# Nanobody mutations against an ArsR family transcriptional regulator

The target is an ArsR family transcriptional regulator from Verrucomicrobiota, and the binder is a nanobody numbered sequentially along its chain.

Target sequence: MRRAESSENLTEQDLVHVYECFCDLSRLRILNLLMASPLCVCHLEQIIGPPQAKISRHLAYLKSHRMVTTQRYQNWSIYRIEARHSDLMQMQLKCLQDCTNELKVFKSDLALLKGMKADVGWIAKFVDGKPFKVPAKGGCS

Starting nanobody sequence: QVQLVESGGALVQPGGSLRLSCAASGFFISLYLSRWYRQAPGKEREWVAGMTAIINDKSYEDSVKGRFTISRDDARNTVYLQMNSLKPEDTAVYYCNVGNGGEYWGQGTQVTVSS

Every structure and every binding effect described here comes from computation; none has been measured in a laboratory.

## I54Q

Q: The running best is, for now, the starting design. Its Ile54, in CDR2, packs on the target's Met35, Ala36, Gln97 and Leu110, all in helices. How is the thermodynamic favourability of binding affected by I54Q?

A: It is predicted to go up, so I54Q is carried forward. Gln54 gives up the packing on Met35 and Leu110 but keeps Ala36 and Gln97, and its side chain hydrogen-bonds to the backbone of the target's Asn32. Next door, Ala53 gains a backbone hydrogen bond to Ala36. Probably a polar amide suits this mixed surface better than a purely greasy side chain.

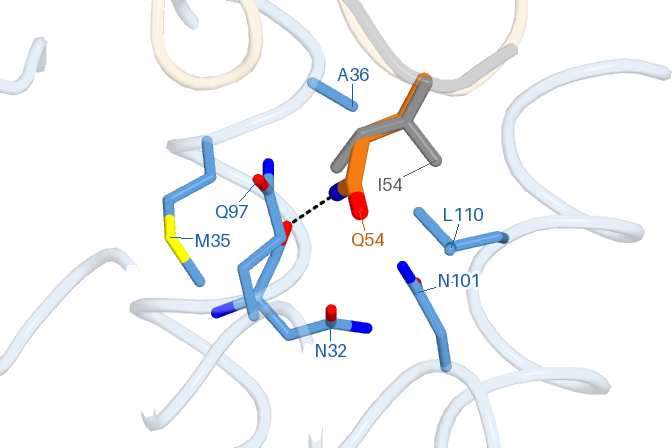
I54Q in close-up, with the old side chain gray, the new one orange and the target's Asn32, Met35, Ala36, Gln97, Asn101 and Leu110 in blue. In every panel, a dashed line is a polar contact in that particular model; the description keeps to bonds found in a majority of the models.

## L31E

Q: Leu31, in CDR1, packs on the target's Met35, Leu93 and Gln97. Does L31E undermine what the running best already does well against the target?

A: Yes, badly: predicted binding is far worse, and the mutation is dropped. The model gives no trustworthy placement for Glu31, so its new contacts cannot be described. A likely reason is that a charged side chain is a poor replacement for leucine beside Met35 and Leu93.

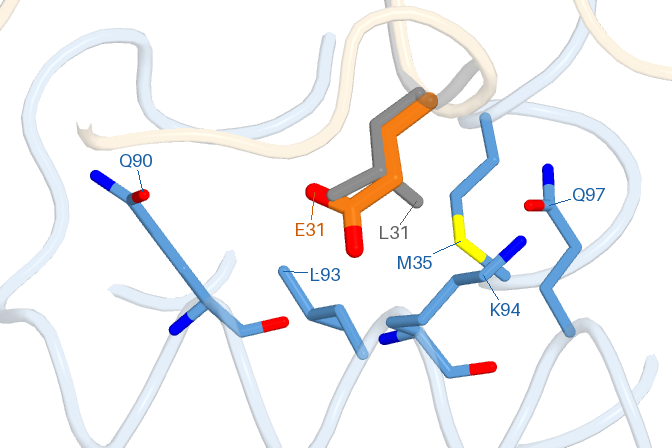
L31E in close-up, with the target's Met35, Gln90, Leu93, Lys94 and Gln97.

## F27L

Q: Phe27, in CDR1, only grazes the target's Gln90. Quick one: does F27L make the binder bind the target better?

A: Yes, predicted binding goes up, and F27L joins I54Q in the running best. Leu27 makes only light contact too, now with Ala83 as well as Gln90, while the neighbouring Tyr32 loses its packing on Glu82. These contacts do not explain the gain.

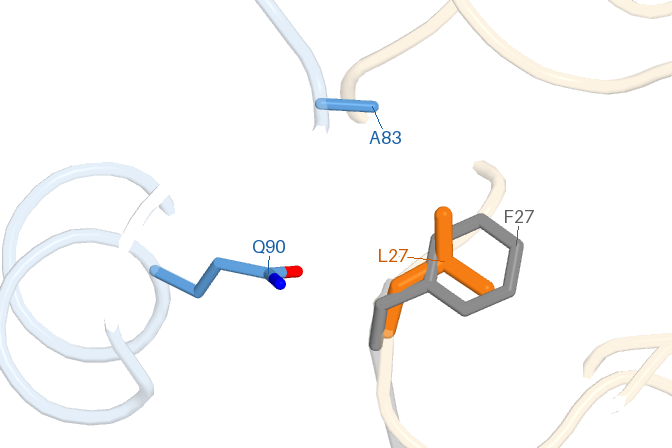
F27L in close-up, with the target's Ala83 and Gln90.

## G99P

Q: Gly99, in CDR3, has just a glancing contact with the target's Ala83. Pick the right word for the G99P variant's binding: stronger or weaker?

A: Weaker, and by a large margin in the prediction; the running best stands. Pro99 packs on the target's Asp128, but contacts elsewhere disappear: Arg35's hydrogen bond to the backbone of Phe126, Tyr37's packing on Val127 and Ile55's backbone hydrogen bond to Lys114. Proline is bulkier and more rigid than glycine, which may be more than this loop tolerates.

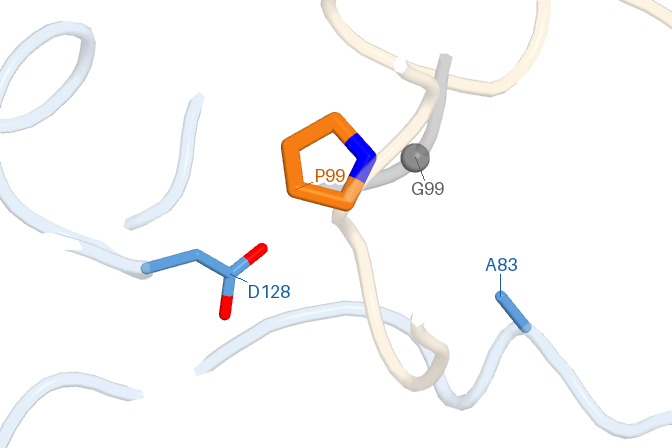
G99P in close-up, with the target's Ala83 and Asp128.

## E103Y

Q: Glu103, in CDR3, packs on the target's Ala83 and Arg84. Its side chain hydrogen-bonds to the backbone of Ala83 and its own backbone bonds to Arg84, though the like charge of Glu82 is close by. What does E103Y do to the favourability of binding?

A: It is predicted to go down sharply, so Glu103 stays. Tyr103 holds no steady contact with the target. Tyr32 gains a hydrogen bond to Gln90, but Arg35 loses its bonds to the backbones of Ala124 and Phe126. The loss of glutamate's polar contacts probably matters more than any relief from the repulsion.

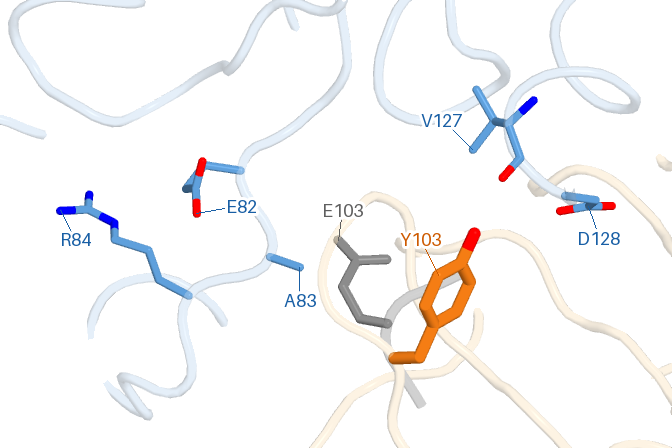
E103Y in close-up, with the target's Glu82, Ala83, Arg84, Val127 and Asp128.

## L31G

Q: Back at position 31, Leu31 still packs on the target's Met35, Leu93 and Gln97. Does L31G undermine the running best, or build on it?

A: It undermines it: binding is predicted to be worse, and Leu31 is kept. Gly31 merely brushes Met35 and Gln97. Tyr32 picks up contacts with Gln90, while Gly26 and Phe28 lose their backbone hydrogen bonds to that same residue. Glycine has no side chain to fill the space leucine occupied, which likely contributes.

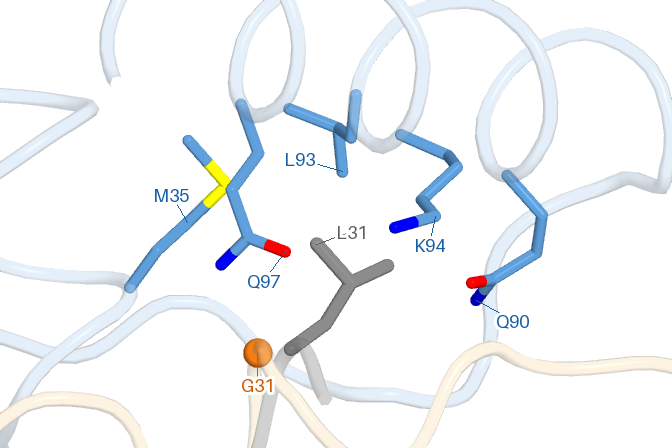
L31G in close-up, with the target's Met35, Gln90, Leu93, Lys94 and Gln97.

## D57Q

Q: Asp57, in CDR2, forms a salt bridge with the target's Lys114 and packs on Lys117. Does D57Q make the binder bind the target better?

A: No, predicted binding stays about the same, and the mutation is not carried forward. Gln57's side chain hydrogen-bonds to the backbone of Lys114 and packs on Val120. The backbone hydrogen bonds from Ile55 to Lys114 and from Lys58 to Lys117 are lost. Perhaps the new polar contact roughly makes up for the missing salt bridge.

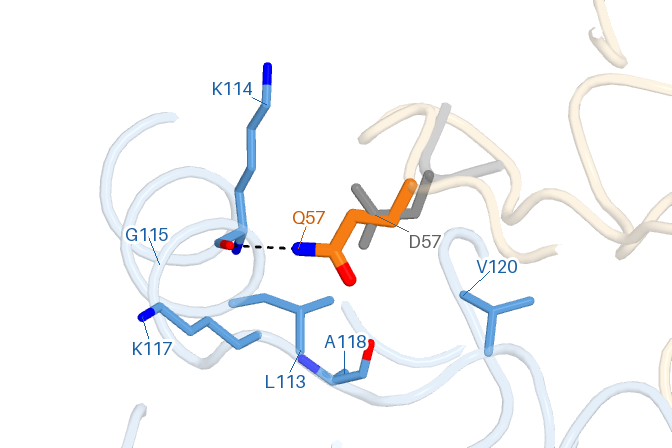
D57Q in close-up, with the target's Leu113, Lys114, Gly115, Lys117, Ala118 and Val120.

## R35H

Q: Arg35, in CDR1, hydrogen-bonds through its side chain to the backbones of the target's Ala124 and Phe126, and packs on Val127. Stronger or weaker: which word fits the R35H variant's binding?

A: Stronger, according to the prediction, so R35H joins I54Q and F27L in the running best. His35 keeps the bond to the backbone of Ala124 and packs on Phe126. Leu33 now packs on Phe126 too, and Tyr37 bonds to its backbone, although Gly101 loses a backbone hydrogen bond to Asp128. A plausible reason is that histidine's aromatic ring suits Phe126 while its polarity preserves the Ala124 bond.

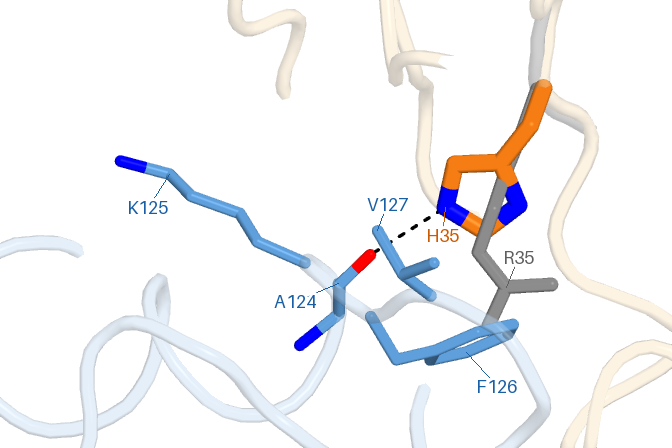
R35H in close-up, with the target's Ala124, Lys125, Phe126 and Val127.

## E103V

Q: Glu103 still packs on the target's Ala83 and Arg84, with a side-chain hydrogen bond to the backbone of Ala83 and a backbone bond to Arg84. How does E103V affect the favourability of binding?

A: It is predicted to go down, and Glu103 stays again. Val103 packs on Arg84 but makes neither hydrogen bond. Leu33 and His35 also lose their packing on Phe126. Valine's nonpolar side chain cannot replace glutamate's hydrogen bond, a likely part of the cost.

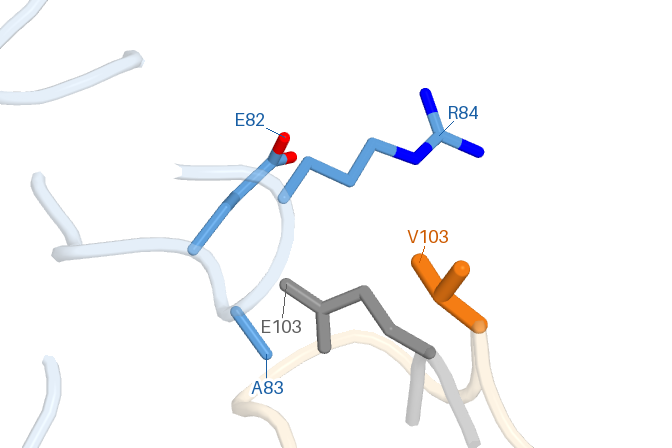
E103V in close-up, with the target's Glu82, Ala83 and Arg84.

## D57G

Q: Asp57 bridges to the target's Lys114 and packs on Lys117. Does D57G spoil what the running best already does well?

A: Yes, it is predicted to bind worse, and Asp57 remains. Gly57 has no steady contact with the target. Gln54 gains hydrogen bonds to Gln97 and Asn101, but His35 and Tyr37 lose contacts with Phe126. Glycine offers neither charge nor polar side chain to the lysines, which probably explains some of the loss.

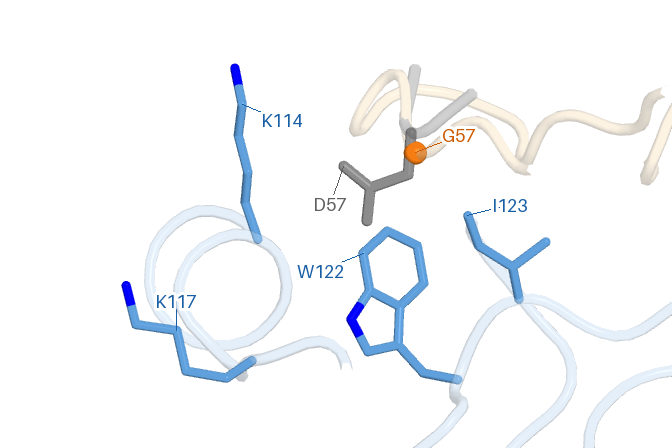
D57G in close-up, with the target's Lys114, Lys117, Trp122 and Ile123.

## L27N

Q: Leu27, one of the mutations carried forward, lightly touches the target's Ala83 and Gln90. Does L27N improve binding?

A: No, it is predicted to bind far worse, and Leu27 is retained. Asn27 lightly touches Asp87 and Gln90, but the whole pose shifts, and Leu33, His35 and Tyr37 lose their contacts with Phe126. Asparagine is much more polar than leucine, which may be what this position resists.

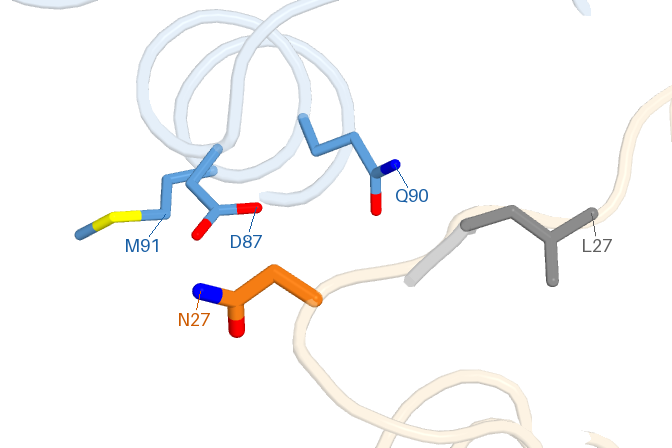
L27N in close-up, the old binder laid onto the new pose, with the target's Asp87, Gln90 and Met91.

## L33R

Q: Leu33, in CDR1, packs on the target's Pro38, Ala124 and Phe126. Is the L33R variant's binding stronger or weaker?

A: Weaker, by prediction, so Leu33 is kept. Arg33 does form a salt bridge with Asp128, but Leu33's packing is gone, along with His35's contacts with Ala124 and Phe126. Apparently one new charge pair does not repay the loss of a nonpolar side chain from a largely nonpolar patch.

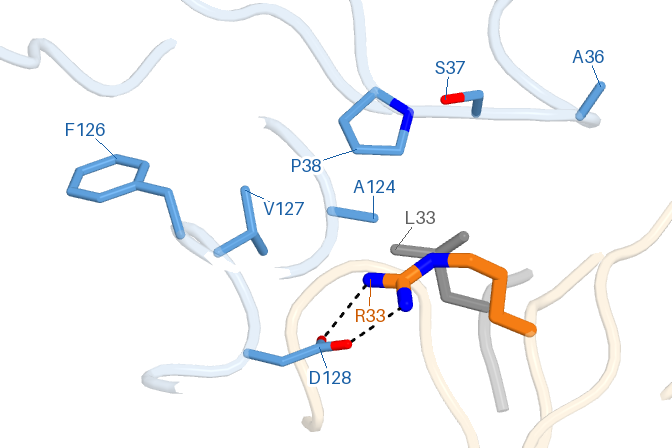
L33R in close-up, with the target's Ala36, Ser37, Pro38, Ala124, Phe126, Val127 and Asp128.

## Y32H

Q: Tyr32, in CDR1, packs on the target's Ala83, in a loop. What happens to the favourability of binding with Y32H?

A: It is predicted to drop steeply, and Tyr32 stays. His32 leaves Ala83 and only skims Met35 and Gln90. Asn100 also loses its hydrogen bond to the backbone of Ile81 and its packing on Pro38. Histidine is smaller and more polar than tyrosine, so it may simply cover this spot less well.

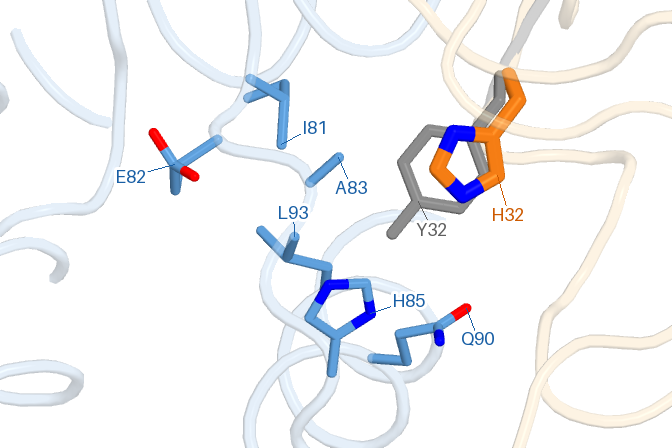
Y32H in close-up, with the target's Ile81, Glu82, Ala83, His85, Gln90 and Leu93.

## I55K

Q: Ile55, in CDR2, packs on the target's Leu110, Leu113 and Lys114, and its backbone hydrogen-bonds to Lys114. Does I55K build on the running best or undermine it?

A: It undermines it severely in the prediction, and Ile55 stays. Lys55 finds no steady contact with the target, and Leu33 and His35 lose their packing on Phe126. A positive charge is a poor match for two leucines and a lysine, the likeliest reason here.

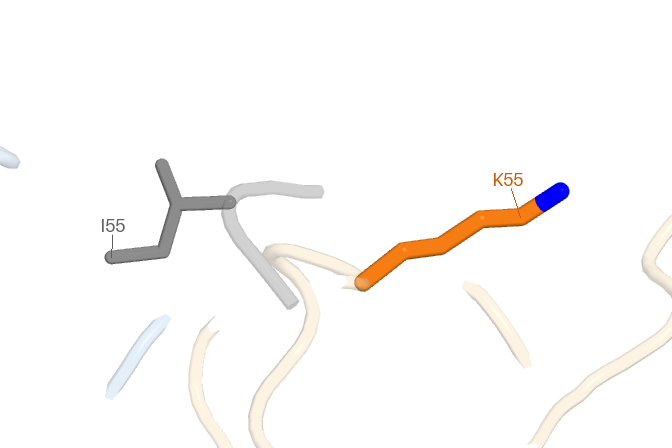
I55K in close-up, the old binder laid onto the new pose, with no target residue close enough to be drawn.

## I55F

Q: The same Ile55, packed on Leu110, Leu113 and Lys114, is now replaced by a nonpolar ring. Does I55F give better binding?

A: No, predicted binding is again far worse, and the running best is unchanged. Phe55 packs on all three of those residues and on Ala36, and new salt bridges join Asp57 to Lys117 and Glu103 to Arg80. Yet Ile55's backbone bond to Lys114 is lost, as are His35's contacts with Ala124 and Phe126. Phenylalanine's extra bulk may be the trouble, but the contacts do not settle it.

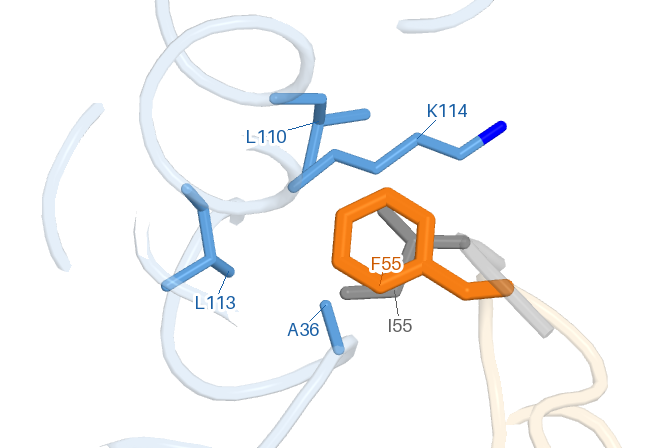
I55F in close-up, with the target's Ala36, Leu110, Leu113 and Lys114.

## L27Y

Q: Leu27 rests lightly against the target's Ala83 and Gln90. Would L27Y count as stronger or weaker?

A: Weaker, the prediction says, so Leu27 holds its place. Tyr27 packs more fully on Ala83, and Gln54 gains hydrogen bonds to Gln97 and Asn101. Against that, Leu33 and His35 lose their packing on Phe126. Tyrosine's larger, more polar side chain may fit less well, though the local contacts alone would not suggest it.

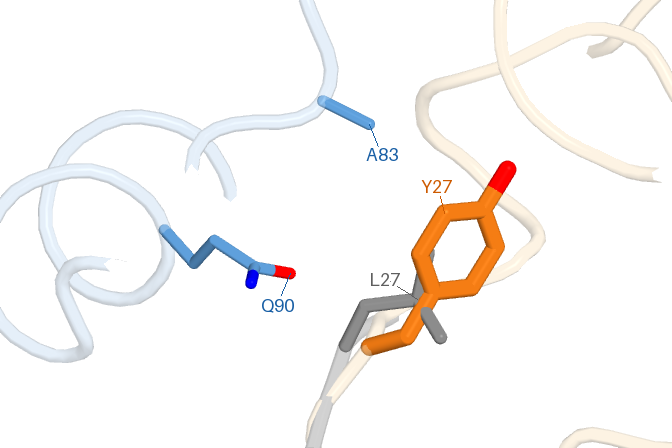
L27Y in close-up, with the target's Ala83 and Gln90.

## G101P

Q: Gly101, in CDR3, lightly touches the target's Arg80, Phe126 and Gly129. How does G101P change the favourability of binding?

A: It is predicted to fall heavily, and Gly101 stays. Pro101 packs on Arg80 and Val127, but Leu33 loses its packing on Ala124 and Phe126, and His35 its bond to the backbone of Ala124. As a rigid residue, proline may restrict the loop in a way glycine does not.

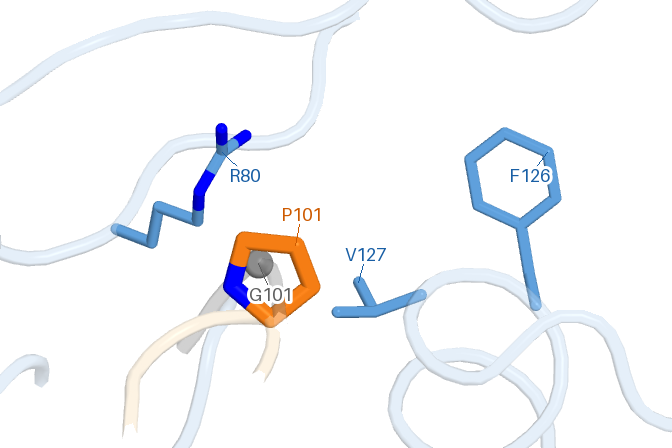
G101P in close-up, with the target's Arg80, Phe126 and Val127.

## N100D

Q: Asn100, in CDR3, packs on the target's Pro38 and Arg80, and its side chain hydrogen-bonds to the backbone of Ile81. Does N100D weaken what the running best has?

A: Yes, it is predicted to bind worse, and Asn100 is kept. Asp100 still packs on Pro38 and Arg80 but loses the bond to Ile81, while Glu103 loses its bond to the backbone of Ala83. The neutral amide seems to suit this spot better than a negative charge, even with Arg80 nearby.

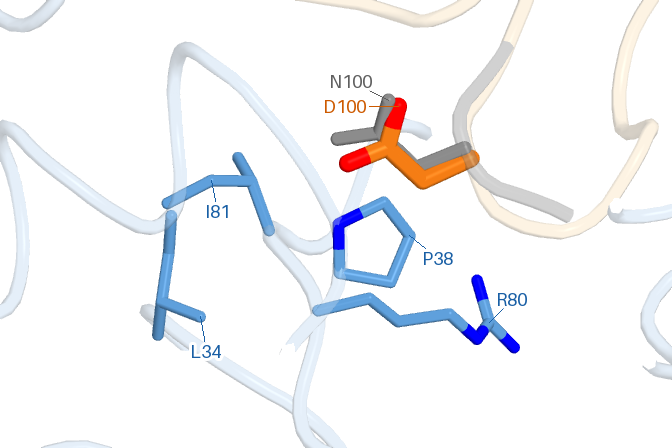
N100D in close-up, with the target's Leu34, Pro38, Arg80 and Ile81.

## The overall best design

Q: Which design comes out on top?

A: The one carrying I54Q, F27L and R35H, which is predicted to bind far better than the starting nanobody.

Final nanobody sequence: QVQLVESGGALVQPGGSLRLSCAASGLFISLYLSHWYRQAPGKEREWVAGMTAQINDKSYEDSVKGRFTISRDDARNTVYLQMNSLKPEDTAVYYCNVGNGGEYWGQGTQVTVSS

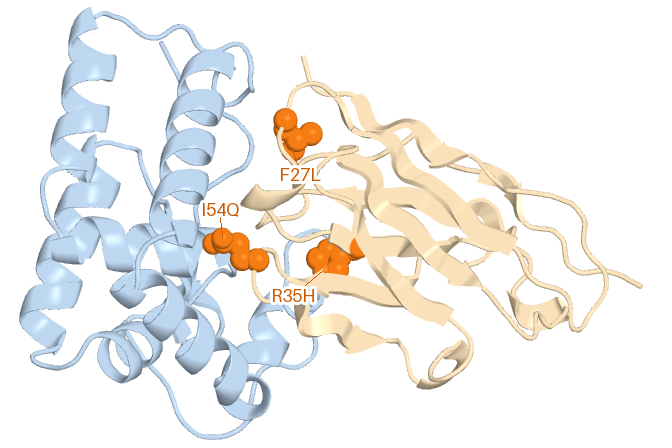
The whole final complex, with the target pale blue, the binder pale orange and the side chains that differ from the start shown as orange spheres.

## What this target wants from a binder

Q: Which positions carry the interface, and what does each need?

A: The predictions favor nonpolar side chains at three places: Leu31 against Met35 and Leu93, Leu33 against Pro38, Ala124 and Phe126, and Ile55 against Leu110 and Leu113. Size and shape appear to matter too, since phenylalanine fails at 55 despite packing well. Leucine is the best of the four residues tried at 27, though its light contacts do not say why.

Polar side chains are favored where they can reach the target's backbone: Gln54 at Asn32, His35 at Ala124, Asn100 at Ile81 and Glu103 at Ala83. Tyr32 belongs against Ala83. Position 57 is more forgiving: aspartate and glutamine are predicted to be about equal near Lys114, while glycine falls short.

Q: What is best avoided?

A: The predictions speak against charge at 31, 33 and 55, proline at 99 and 101, and the loss of Glu103's polar contacts. Many weaker variants also lose contacts with Phe126, far from the mutation in some cases, so a new local contact is no guarantee of a better design.